The target is the bacterial endoribonuclease YbeY.

Target sequence: MTATVEVIRDITDEAEQPDADTIAAWCQTALLAAGNLKPVADNAEISVRIVSEAESAELNSQYRNKANPTNVLSFPSDLPASVATLLDTLPLGDLVICQAVVSREAGEQNKSLSDHWAHMVIHGVLHLLGFDHQNDSDAEQMENLEIDILKSLNIADPYENRSIPST

Starting minibinder: SEIAELIDKTEQLEQLLEENTAELERMKAAGISGIKLFKIPTAVRYYERHIDIKEDKIRKLAQGPDVPPASKEERRRLRLALRRQQ

Predicted starting complex, target first:
């Protein structure tokens, strides 16, 4: 199984963005891990768009009726099966990631920028595959899968409540 | 032939691209908003990408795998010329 990942950069400040090979590796890792739980196409394609706060806010308003920018939006593909025979890959859909929100959250949560980017990409890919957190059981399953994927990348559990250590 | 099959698929993708682009313009003119206004541009981008992939494959099959890169318009002109020869 090998994913095709296209990265589209709608903003000019690339200094705080991961390179395309890194994003592709994160997507690939998520697809392989998810493949242990459900069928995943051998020739999957994911599009990752890195956008401004203004574009994120507009899409979030149209998609979730919230006027603020957000870290990641997942837009699953809804192309007809008859169209799939014309394509060289199977498009899973789009991730739309707002660089400014990701950077701000990493700072607020005391996470490295790279670790937080990895989490957002992996989270988005699992949503494209139909994992969700609509109820407590589904949320726990999805979060546990995210934790396992991130652990394989040497990234700490992003959901752990961090107690202030007592000396 | 493999080239003929690729040309046929590329033409079908072009028709889908044209239909979705026209629908997007109609939706914008009518003031329609919401997730459909996002989903149609997403489909357009996928069709454009896969047309580009197939045109590159056609060129490499027709001219050899080691030919220098060509522009999108050069690849499209080659595909159209090859169709006329069929």
């Amino acid at each position: 199984m090998t994913a095709t990942v296209e990265v589209i950069r709608d903003i000019t400040d690339e200094a705080e963005q991961p390179d395309a090979d890194t994003i592709a590796a994160w997507c690939q890792t998520a697809l392989l891990a998810a493949g242990n739980l459900k069928p995943v196409a051998d020739n999957a394609e994911i599009s990752v768009r890195i956008v401004s706060e203004a574009e994120s806010a507009e899409l979030n308003s149209q998609y979730r009726n919230k006027a603020n920018p957000t870290n990641v939006l997942s837009f699953p593909s809804d192309l007809p099966a008859s169209v799939a025979t014309l394509l060289d890959t199977l498009p899973l859909g789009d991730l739309v990631i707002c660089q400014a929100v990701v950077s701000r959250e990493a700072g607020e949560q005391n996470k490295s920028l790279s670790d937080h980017w990895a989490h957002m990409v992996i989270h988005g890919v699992l949503h494209l595959l139909g994992f969700d957190h609509q109820n407590d059981s589904d949320a726990e399953q999805m979060e546990n899968l995210e934790i396992d994927i991130l652990k394989s990348l040497n990234i700490a559990d992003p959901y752990e409540n961090r107690s202030i250590p007592s000396t | 032939s493999e080239i003929a099959e690729l040309i046929d698929k590329t033409e079908q993708l072009e028709q889908l691209l044209e239909e979705n682009t026209a629908e997007l313009e109609r939706m914008k003119a009518a003031g329609i908003s919401g997730i459909k206004l996002f989903k149609i541009p997403t489909a357009v981008r996928y069709y454009e990408r896969h047309i580009d992939i197939k045109e590159d494959k056609i060129r490499k099959l027709a001219q050899g795998p080691d030919v220098p890169p060509a522009s999108k318009e050069e690849r499209r002109r080659l595909r159209l010329a090859l169709r006329r020869q069929q």

All structures and outcomes here are model predictions, not experimental measurements.

Mutant 1, p.Thr42Gln/p.His50Gln, is predicted to leave binding about the same. On binder helix 2, Gln42 gains a hydrogen bond to target Ser47 while the binder's Arg45 loses its own. Gln50 keeps contact with target Leu87 and the Asp88 backbone but drops histidine's bonds to the Glu45, Asp88 and Thr89 side chains. The starting design remains the current lead.

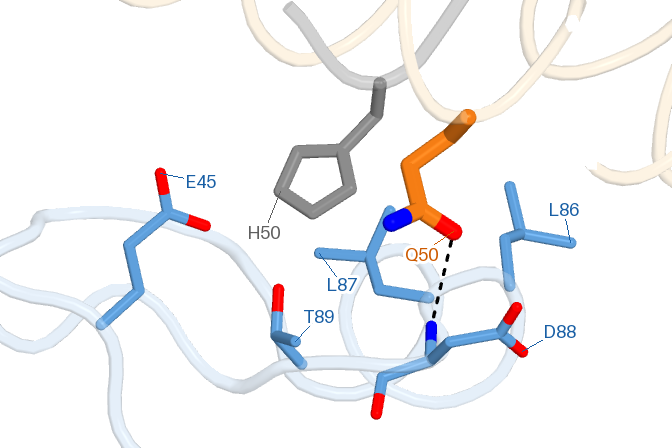
p.His50Gln, with the old side chain in gray, the new in orange, and target residues including Glu45, Leu87 and Asp88 in blue. The close-ups each come from a single predicted structure, whose polar contacts are dashed; only those that persist from model to model count as bonds in the text.

Mutant 2, p.Leu13Phe/p.Phe38Ser, is predicted to impair binding severely. In the current lead, Leu13 on helix 1 rests against target Leu86, and Phe38 on helix 2 against target Leu59, Phe75 and Val96. The mutant cannot be placed reliably. Small, polar serine probably suits that hydrophobic patch poorly, but either substitution could be responsible.

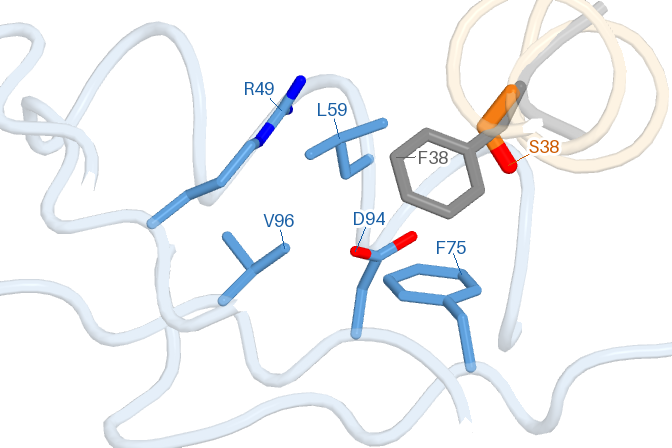
p.Phe38Ser overlaid on the earlier design's pose, near target Leu59, Phe75 and Val96.

With mutant 3, p.Ile35Arg, predicted binding hardly moves. Ile35 on helix 2 lies against target Tyr63 and Phe75, whereas arginine keeps only Tyr63. A new hydrogen bond from binder Tyr46 to target Asp94 may compensate.

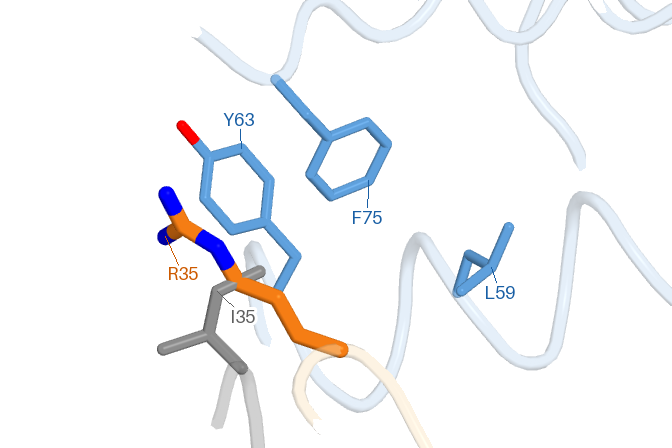
p.Ile35Arg beside target Leu59, Tyr63 and Phe75.

Mutant 4, p.Arg45Val, is predicted to be neutral. Valine gives up arginine's contact with target Ile8, hydrogen bond to Ser47 and salt bridge with Asp94. It also removes a positive charge close to target Arg49, which may offset those losses.

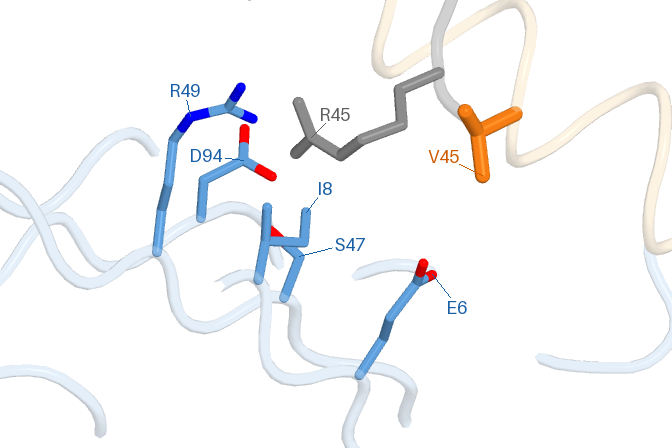
p.Arg45Val facing target Ile8, Ser47, Arg49 and Asp94.

Mutant 5, p.Tyr46Arg, is predicted to improve binding and becomes the current lead. On helix 2, tyrosine touches target Glu45 and Pro91 and hydrogen-bonds to the Gly93 backbone. Arginine keeps the packing, reaches target Leu87 and trades the hydrogen bond for a salt bridge with Glu45, so its charge plausibly suits this acidic spot. Among other shifts, binder Ser33 and Lys39 engage target Glu58 and Asp94, respectively.

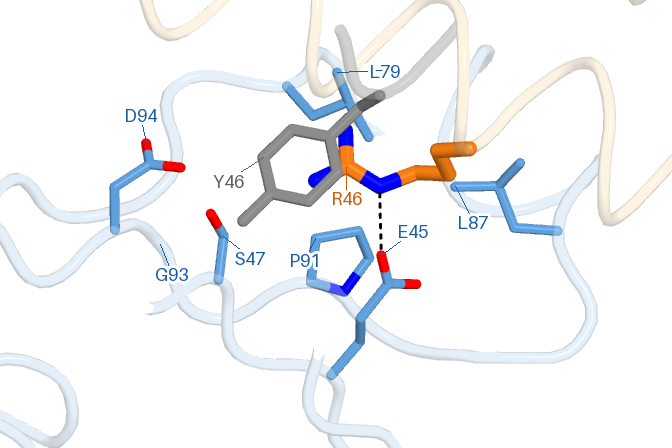
p.Tyr46Arg among target Glu45, Leu87, Pro91 and Gly93.

For mutant 6, p.Ser33Leu, the prediction is essentially unchanged binding. Leucine in this binder loop only grazes target Glu58, to which serine hydrogen-bonds, suggesting that the bond is dispensable.

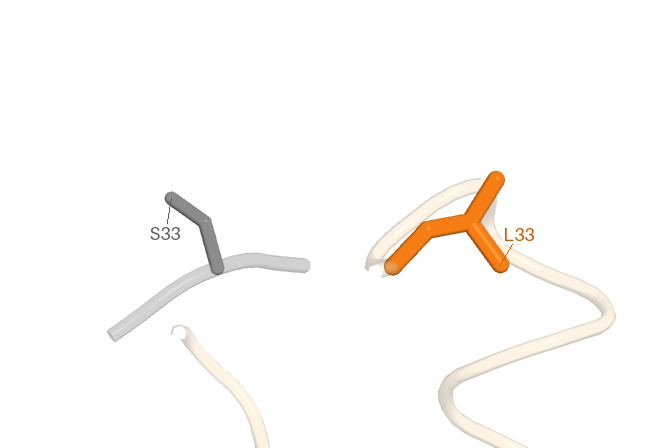
p.Ser33Leu, with the old binder overlaid on the new pose and no target residue near enough to draw.

Mutant 7, p.Arg46Asn, is predicted to impair binding. The shorter, uncharged asparagine loses the salt bridge with target Glu45 and scarcely reaches Leu87 or Pro91. Both length and charge probably matter here.

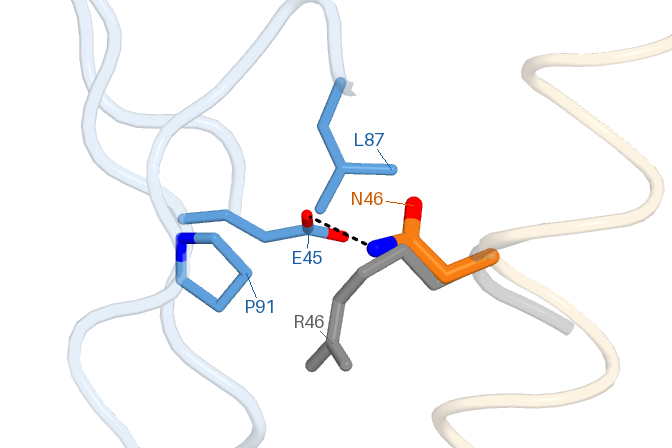
p.Arg46Asn with target Glu45, Leu87 and Pro91.

Mutant 8, p.Ile53Tyr, makes little difference to predicted binding. Either side chain merely brushes target Asp88, so this helix 2 position appears peripheral.

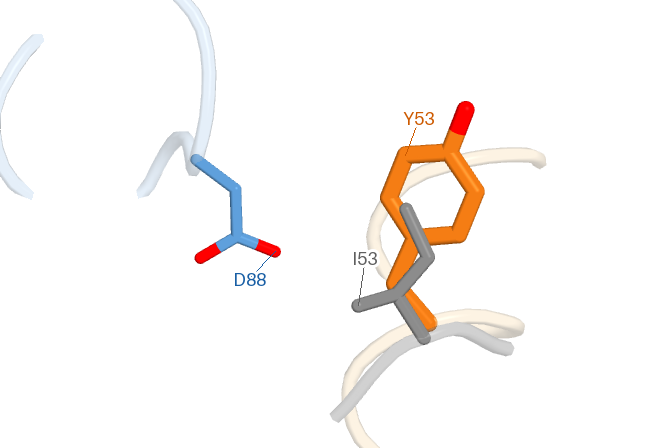
p.Ile53Tyr near target Asp88.

In mutant 9, p.Pro41Asp is predicted to improve binding, and it joins Arg46 in the current lead. Proline has no lasting target contact, whereas aspartate forms a salt bridge with Arg49 on a target strand. Removing proline may also steady helix 2. Nearby, binder Ile35 gains contact with target Gln62 and binder Phe38 with target Phe75, although the binder's Lys39 and Arg45 lose salt bridges.

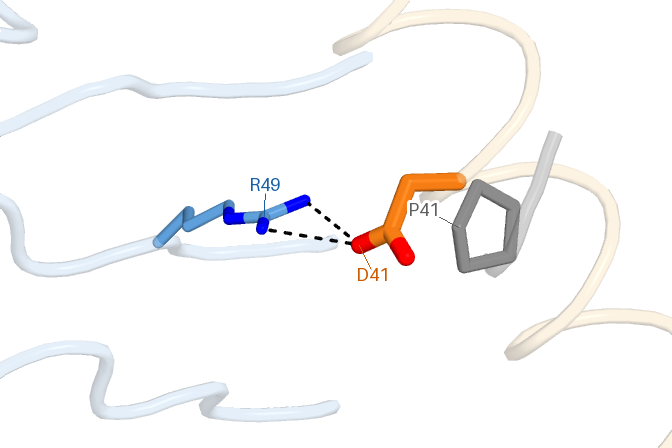
p.Pro41Asp opposite target Arg49.

Mutant 10, p.Ile35Val, is expected to bind about as well as the current lead. The smaller valine loses target Tyr63 but still meets Leu59, Gln62 and Phe75 and keeps its backbone hydrogen bond to Gln62. The Tyr63 contact seems to add little here.

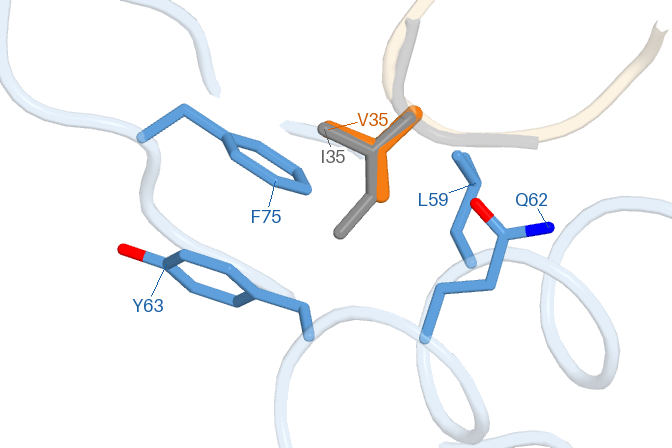
p.Ile35Val against target Leu59, Gln62, Tyr63 and Phe75.

Mutant 11 carries p.His50Arg, which is predicted to impair binding. Histidine hydrogen-bonds to target Glu45 and Thr89 and nestles against Leu87 and Thr89 in a target loop. Arginine retains Leu87 but pairs with target Glu6 instead, and the binder's own Arg49 loses its salt bridge with target Glu45. The new charge pair apparently cannot replace the lost polar contacts.

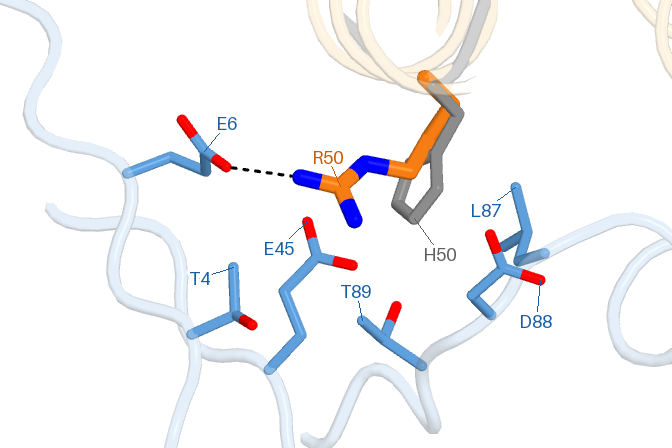
p.His50Arg with target Glu6, Glu45, Leu87 and Thr89.

Together, the substitutions in mutant 12, p.Gln12Phe/p.Ile35Phe, are predicted to impair binding. Binder position 12 still touches target Leu86, and position 35 keeps all its partners, so the contacts do not explain the result. Neither substitution can be singled out.

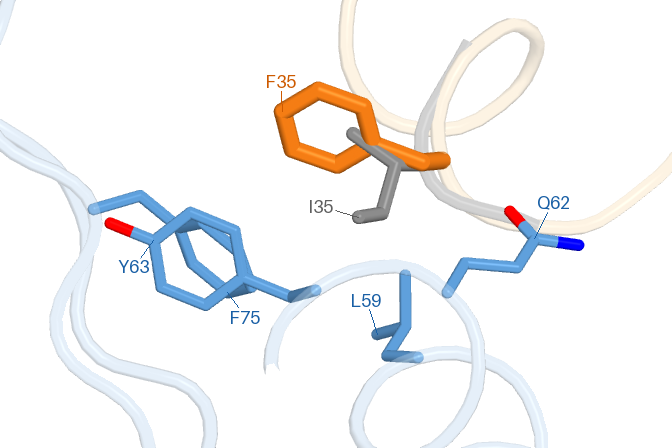
p.Ile35Phe beside target Leu59, Gln62, Tyr63 and Phe75.

Mutant 13, p.Asp41Glu/p.Arg46Tyr, is predicted to impair binding. Glutamate preserves the salt bridge with target Arg49. Tyrosine lies against target Glu45 and Pro91 but lacks the salt bridges that arginine now makes with Glu45 and Asp94. That loss is a plausible cause, consistent with mutant 5, though the longer acid may contribute.

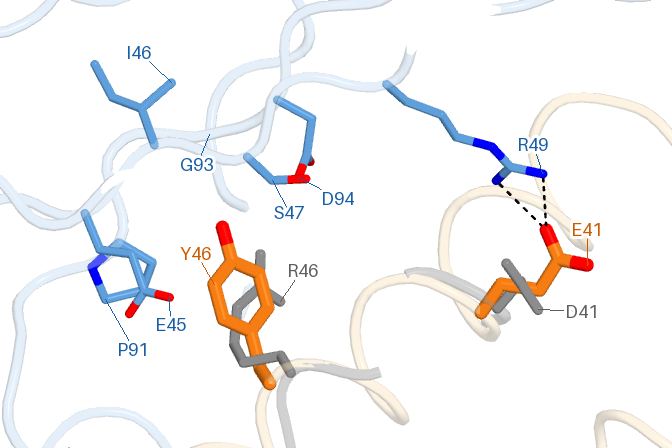
p.Asp41Glu/p.Arg46Tyr with target Glu45, Arg49, Pro91 and Asp94.

Mutant 14, p.Phe38Met/p.His50Gln, is predicted to improve binding, and both substitutions enter the current lead. Methionine gives up phenylalanine's contacts with target Leu59 and Val96, keeps Arg49, Phe75 and Asp94, and hydrogen-bonds through its backbone to target Arg49. Glutamine stays against target Leu87 and exchanges histidine's bonds to Glu45 and Thr89 for bonds to the Asp88 side chain and backbone. Binder Lys39 also shifts from target Asp78 to Asp94 and the Pro76 backbone. Neither substitution is tested alone, and Gln50 also appears in the neutral mutant 1, so the credit stays with the pair.

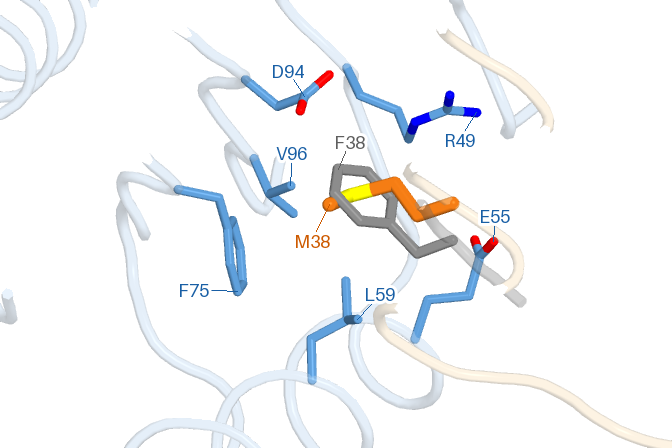
p.Phe38Met among target Arg49, Leu59, Phe75, Asp94 and Val96.

In mutant 15, p.Arg46Tyr is predicted to impair binding. Tyrosine keeps target Leu87 and Pro91, adds Leu79 and hydrogen-bonds to Thr89, but touches Glu45 without a salt bridge. With this substitution isolated, charge appears to be worth more than the extra contacts.

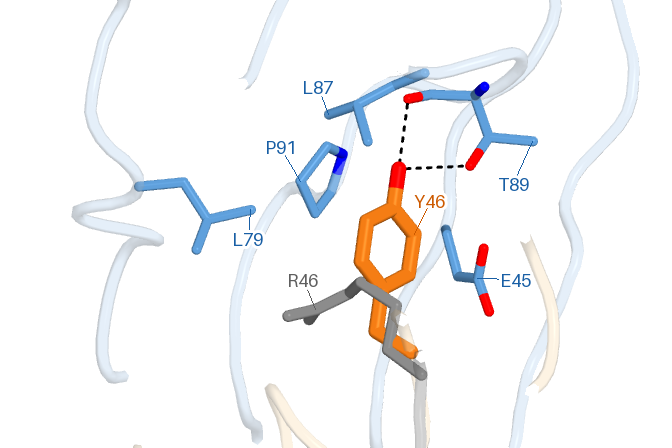
p.Arg46Tyr with target Glu45, Leu79, Leu87, Thr89 and Pro91.

The best design overall is mutant 14, which carries p.Phe38Met/p.Pro41Asp/p.Tyr46Arg/p.His50Gln relative to the start. It is predicted to bind far better than the starting design, with a confidently modelled interface.

Final minibinder: SEIAELIDKTEQLEQLLEENTAELERMKAAGISGIKLMKIDTAVRRYERQIDIKEDKIRKLAQGPDVPPASKEERRRLRLALRRQQ

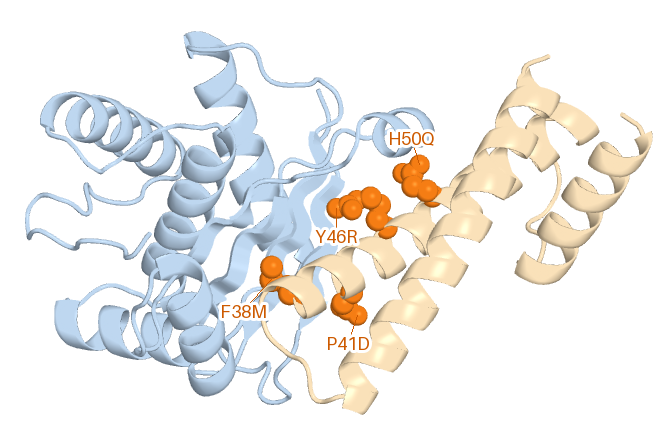
The final complex, with the target in pale blue, the binder in pale orange and side chains that differ from the start as orange spheres.

Against YbeY, the predictions favor a binder whose helix 2 matches the charges on the target's strands: arginine at 46 for target Glu45, and aspartate at 41 for target Arg49. They also favor a sizeable hydrophobic residue at 38 against target Phe75 and a neutral hydrogen-bonding residue at 50 against the target loop around Asp88, with methionine and glutamine the best pairing tried. Isoleucine or valine suits binder position 35, beside target Leu59 and Phe75, while helix 1 covers target Val83 and Leu86. Binder positions 33, 45 and 53 tolerate the substitutions tried.

The predictions disfavor asparagine or tyrosine at binder position 46 and arginine at 50. Serine at 38 with phenylalanine at 13, and phenylalanine at both 12 and 35, are also best avoided, though that evidence applies only to the pairs.